Side-chain swaps in an antibody Fv modelled against an acyl-CoA thioesterase

The target is the Tol-pal system-associated acyl-CoA thioesterase from Zetaproteobacteria: MTGFIHTLDIRIYYEDTDHGGVVYYANYLKFMERARTELLRTGGFEQDRIEDEYDIMFAVTEAHLRYLKPARFNDLIRIETRIAKVRGARILFHQQALHLPDERLLVDAQIHVASITRAGKVRRLPEELRAFFQKHADISKEAT

The starting Fv, with each chain numbered sequentially, is: VH: QVQLQESGPGLVKPSETLSLTCTVSGYSFPFNSIVNWIRQPFGKGLEWMGYILLEESPTFNPSLKNRVTISRDTSKNQFSLKLSSVTAADTAVYYCARVGTNDGFQYWGQGTTVTVSS VL: DIQMTQSPSSLSASVGDRVTITCRASQDIDDYLNWYQQKPGKAPKLLIYYNDDLQSGVPSRFSGSGSGTDYTFTISSLQPEDIATYFCQQSENILYTFGGGTKLEIK

Every structure and binding outcome described here is computed rather than measured.

In the first round, the binder bearing heavy-chain F31L and T59S with light-chain I94P is predicted to fall far short of the starting design. It yields no reliable complex, so only the old contacts offer clues. Heavy-chain F31 lies against target G44, F45, R49 and E53, and light-chain I94 against target A131 and Q134. A smaller leucine or a backbone-constraining proline could disturb either patch.

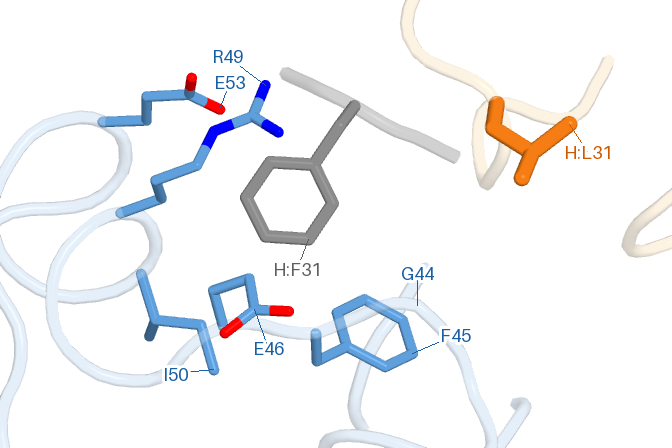
Heavy-chain F31L is laid onto the earlier pose beside target F45, R49 and E53, with the old side chain gray, the new one orange and target residues blue. Each close-up shows one of several predicted models, with close polar atoms joined by dashes; only those that persist from model to model count as bonds in the text.

Round two combines heavy-chain I34G with light-chain Y50P and I94F, and predicted binding deteriorates. Placement is again uncertain. Glycine removes the side chain that met target E127 and E128, proline removes the ring beside target R124, and phenylalanine may crowd target A131 and Q134.

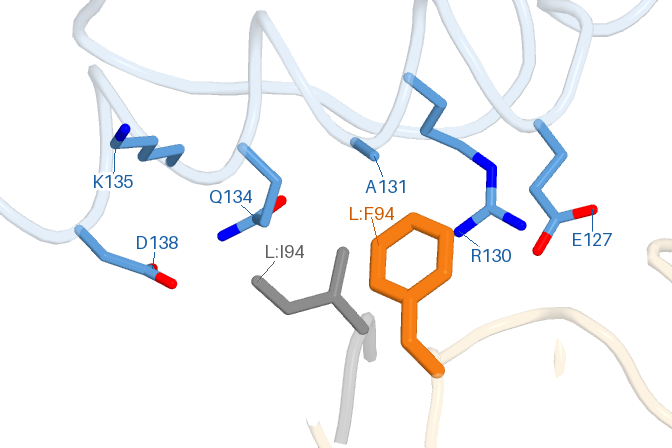
Light-chain I94F is shown with target R130, A131 and Q134.

In round three, modelling places heavy-chain S33G, S57E and T101N above the starting design. Heavy-chain E57 makes a backbone hydrogen bond with target K135, which serine only grazed, while G33 and N101 merely brush the target. Target R124 gains heavy-chain D103 and light-chain S91 as partners and loses light-chain Y50. No swap can be credited alone, and all three enter the working design, the best so far.

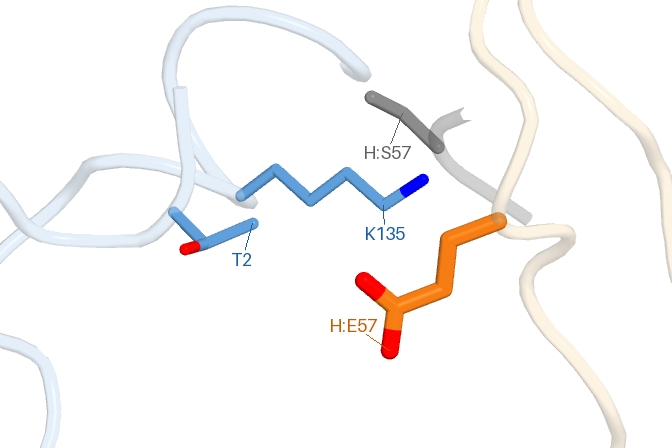
Heavy-chain S57E is shown with target T2 and K135.

Round four evaluates heavy-chain R98K with light-chain Y32F and E92F, and the prediction is strongly unfavorable. No dependable pose emerges. Previously, heavy-chain R98 formed a salt bridge with target E128, and light-chain E92 another with target R87. The shorter lysine may not reach its partner, and phenylalanine cannot replace a charge.

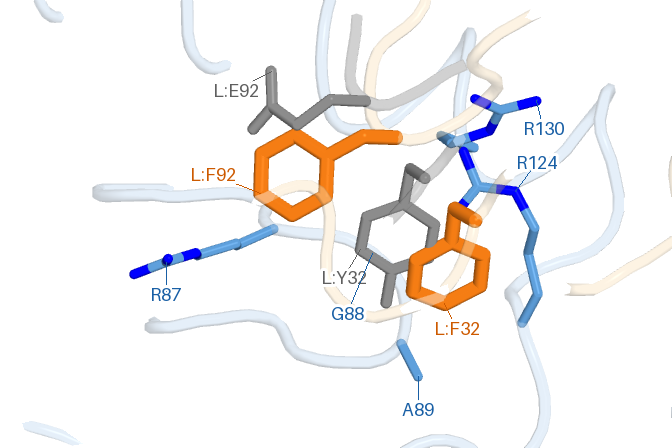
Light-chain Y32F and E92F are shown with target R87, R124 and R130.

Judged against the working design, heavy-chain P30K with light-chain I94L confers diminished predicted binding in round five. The lysine gives up proline's contact with target Y54, whereas the leucine keeps target A131 and Q134 and adds R130. The lost proline contact is a plausible cause, although heavy-chain D103 and light-chain S91 also release target R124.

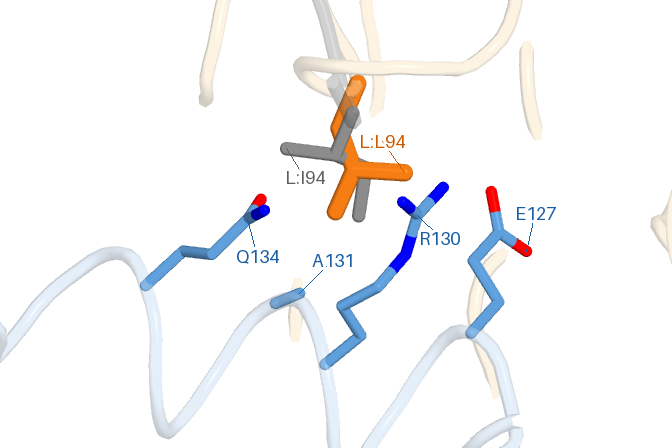
Light-chain I94L is shown with target R130, A131 and Q134.

In round six, the heavy-chain L54G and E55A variant is modelled as a better binder than the working design. Neither position holds a steady contact before or after, so direct contacts do not explain the gain. Elsewhere, heavy-chain N32 gains a hydrogen bond to the backbone of target G43, perhaps because the loops settle differently. Both swaps are kept.

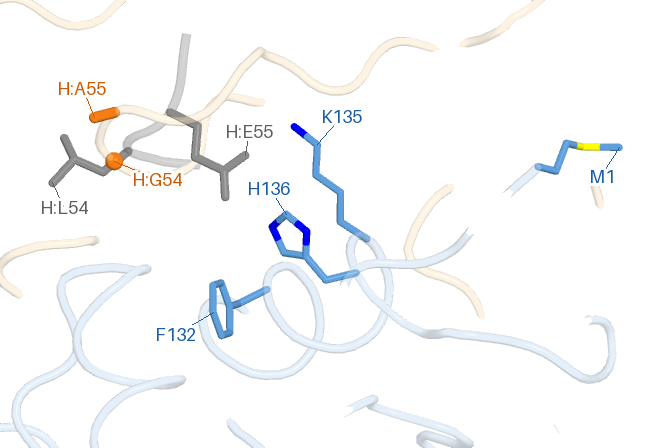
Heavy-chain L54G and E55A are shown with target F132, K135 and H136.

The round-seven binder, bearing heavy-chain G33F and L53P with light-chain E92D, is predicted to underperform the working design severely. It cannot be placed with confidence. Heavy-chain L53 had rested against target E128, A131 and F132, and proline may both shorten that reach and distort the loop. The new phenylalanine may also lack room near target E128.

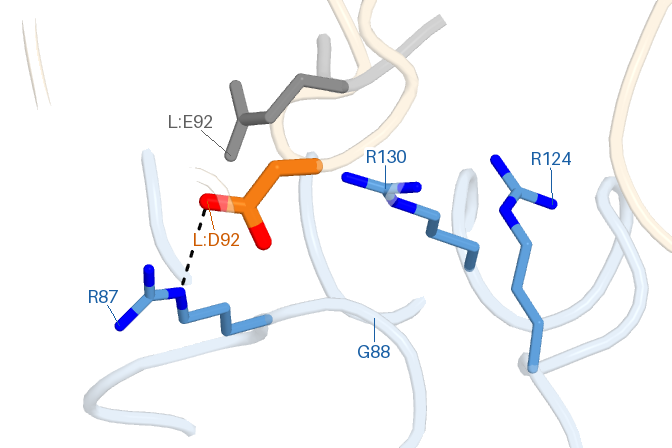
Light-chain E92D is shown with target R87, R124 and R130.

Round eight introduces heavy-chain F31R and N102R with light-chain I94L, and predicted binding improves. The Fv shifts on the target. Heavy-chain R31 loses the backbone hydrogen bond that F31 made with target E53, but heavy-chain F29 now meets target E53 and Y54. Heavy-chain R102, unlike the asparagine, bonds backbone to backbone with target E127, despite sitting near the like charge of target R123. Light-chain L94 again adds target R130. Since that leucine also appeared in a losing round, the gain may depend on the rearrangement as a whole. All three swaps are carried forward.

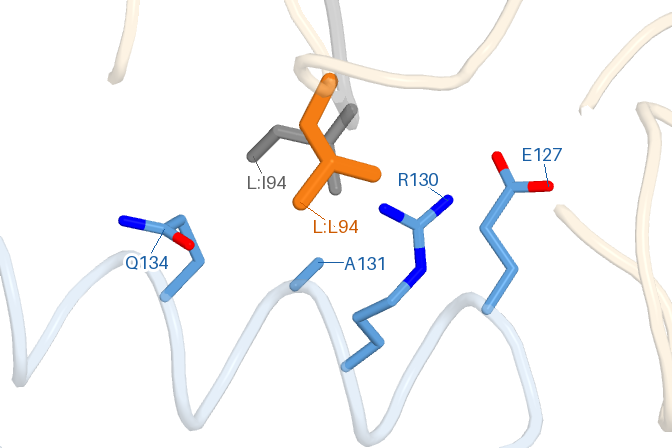
Light-chain I94L is shown with target E127, R130, A131 and Q134.

In round nine, computation places heavy-chain T59I with light-chain E92D below the working design. Isoleucine lacks threonine's hydroxyl and loses its hydrogen bond to target K135, and the neighboring bond from heavy-chain P58 goes too. Aspartate keeps the backbone bond with target R130 but loses the salt bridge to target R87, probably because it is shorter.

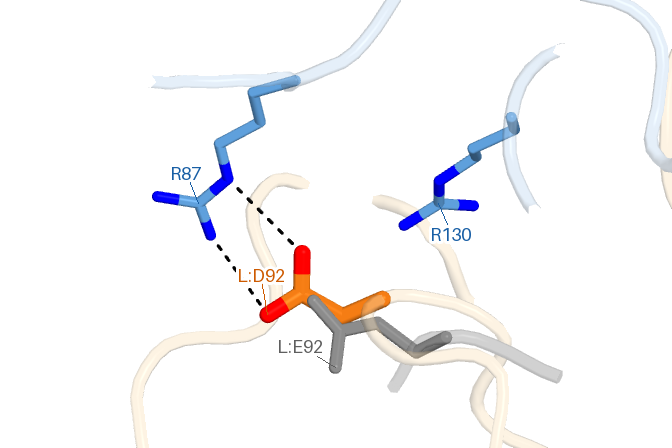
Light-chain E92D is shown with target R87 and R130.

Round ten tests light-chain Y49G, L94A and Y96W, and the predicted effect is unfavorable. Alanine retains target A131 but no longer reaches R130 or Q134. Tryptophan trades tyrosine's hydrogen bond and packing with target E127 for contact with A131, while framework Y49 had only skimmed the target. A new salt bridge from light-chain E92 to target R130 apparently does not compensate.

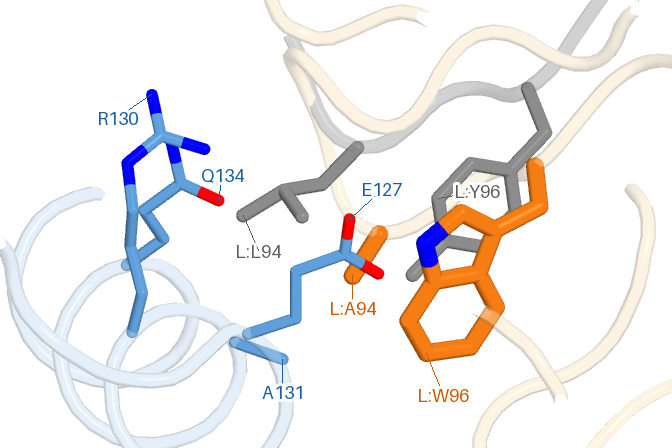
Light-chain L94A and Y96W are shown with target E127, R130, A131 and Q134.

Compared with the working design, heavy-chain F29I and E56D with light-chain L94A confer greatly diminished predicted binding in round eleven. The pose moves and all three positions disengage. Heavy-chain F29 had nestled among target F45, R49, I50, E53 and Y54, and heavy-chain E56 had hydrogen-bonded to target H136. Shrinking side chains at separate anchors probably leaves too little to hold the earlier pose.

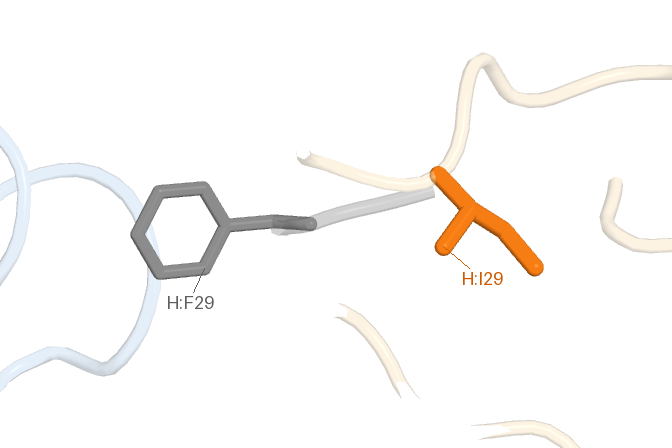
Heavy-chain F29I is shown with the old binder laid onto the new pose and no target residue near enough to draw.

In round twelve, the light-chain Y32F, Y50W and L94V variant is expected to bind far worse than the working design. Phenylalanine moves from tyrosine's partner, target R130, to A89 and R124. Tryptophan meets target R123 instead of R124, and valine loses target A131. The Fv shifts and heavy-chain F29 leaves target E53 and Y54, suggesting that light-chain swaps can unseat a distant anchor.

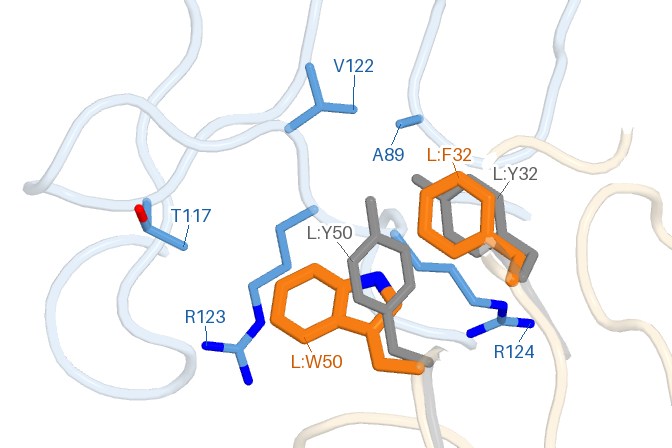
Light-chain Y32F and Y50W are shown near target A89, R123 and R124, with the old binder laid onto the new pose.

The binder bearing heavy-chain F29Y, I34V and L53N in round thirteen is predicted to trail the working design by a wide margin. Without a trustworthy complex, the cause is open. Tyrosine adds a hydroxyl where phenylalanine sat among target F45, I50 and Y54, valine trims the side chain beside target E128, and asparagine offers a polar group where leucine met target F132.

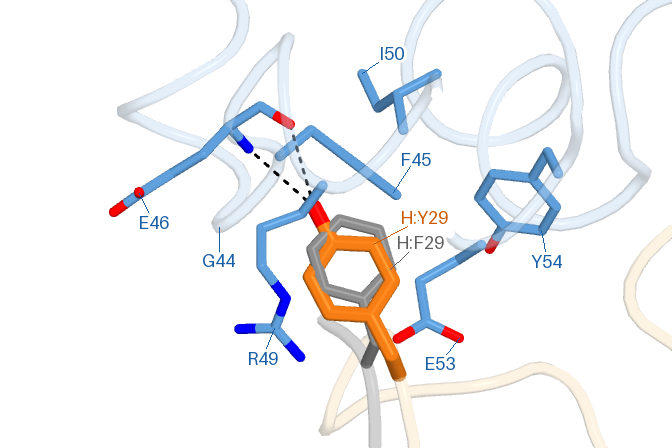
Heavy-chain F29Y is shown with target F45, R49, I50, E53 and Y54.

Round fourteen assesses heavy-chain D103G with light-chain L95S, and the computed verdict is strongly unfavorable. Glycine abolishes the salt bridge to target R124, and target E127 loses both its backbone bond with heavy-chain R102 and its packing with light-chain Y96. Light-chain position 95 has no steady contact in either form, which points toward the aspartate, though an indirect effect of serine remains possible.

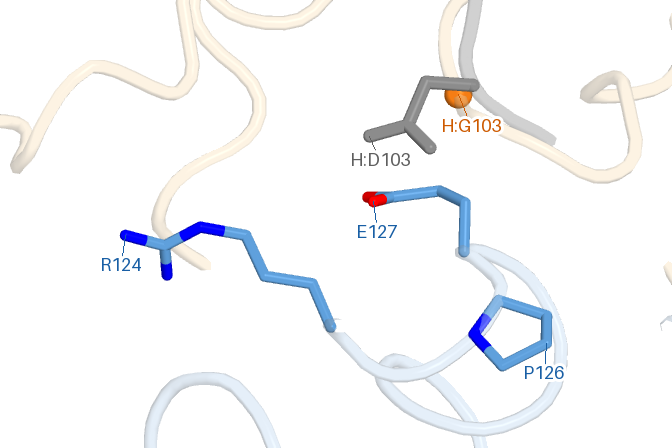
Heavy-chain D103G is shown with target R124, P126 and E127.

Set against the working design, heavy-chain P30S and N101D with light-chain Y32N confer much weaker predicted binding in round fifteen. Proline had fitted against target G44, F45 and E128, whereas serine only grazes target E53 and Y54. Aspartate gains a backbone hydrogen bond with target R123, and asparagine exchanges contact with target R130 for a hydrogen bond to R124. These bonds seem not to offset a shift that again draws heavy-chain F29 off target E53 and Y54.

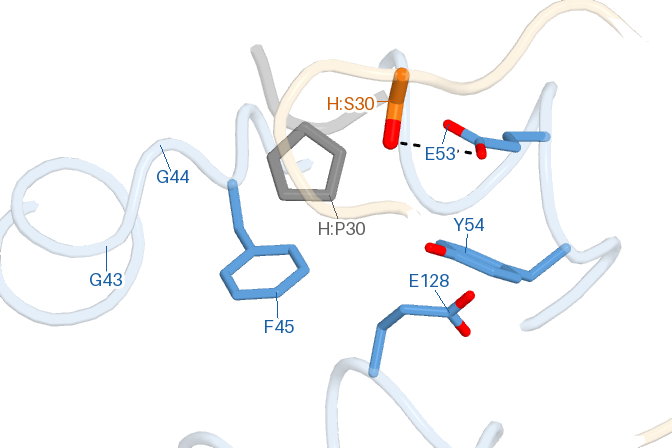
Heavy-chain P30S is shown with target G44, F45, E53, Y54 and E128.

The best design overall comes from round eight and is predicted to bind far better than the start, with a confidently modelled interface. It carries heavy-chain F31R, S33G, L54G, E55A, S57E, T101N and N102R, plus light-chain I94L.

Its sequence is: VH: QVQLQESGPGLVKPSETLSLTCTVSGYSFPRNGIVNWIRQPFGKGLEWMGYILGAEEPTFNPSLKNRVTISRDTSKNQFSLKLSSVTAADTAVYYCARVGNRDGFQYWGQGTTVTVSS VL: DIQMTQSPSSLSASVGDRVTITCRASQDIDDYLNWYQQKPGKAPKLLIYYNDDLQSGVPSRFSGSGSGTDYTFTISSLQPEDIATYFCQQSENLLYTFGGGTKLEIK

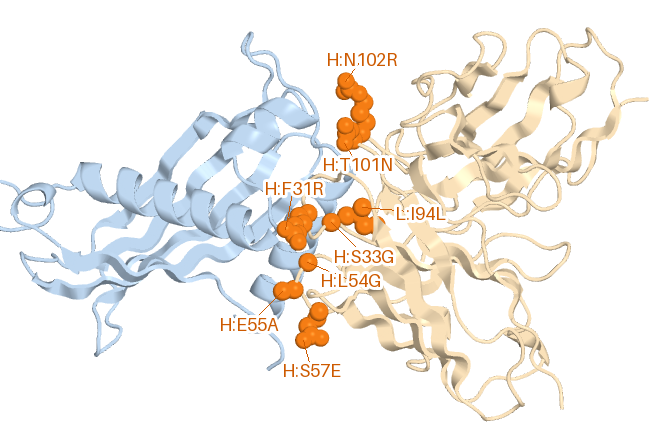
The final complex is shown with the target pale blue, the binder pale orange and side chains that differ from the start as orange spheres.

The predictions favor nonpolar anchors combined with well-placed charges, although every swap came in a group and individual roles remain inferences. On the heavy chain, they favor an aromatic F29 against target F45, I50 and Y54, a compact P30 beside it, and aliphatic I34 and L53 against target E128 and F132, respectively. At light-chain position 94, leucine spans target R130, A131 and Q134 more fully than alanine or valine.

Among polar contacts, the models favor salt bridges from heavy-chain R98 to target E128, from heavy-chain D103 to target R124, and from light-chain D30 and E92 to target R87. They also favor hydrogen bonds from heavy-chain residues 56 to 59 to target K135 and H136, and from light-chain Y96 and the heavy-chain CDR-H3 backbone to target E127, with light-chain Y32 and Y50 lying against target arginines. They argue against shrinking the anchors, removing paired charges or introducing prolines at contact positions, and even conservative swaps, such as glutamate to aspartate, can forfeit a modelled contact.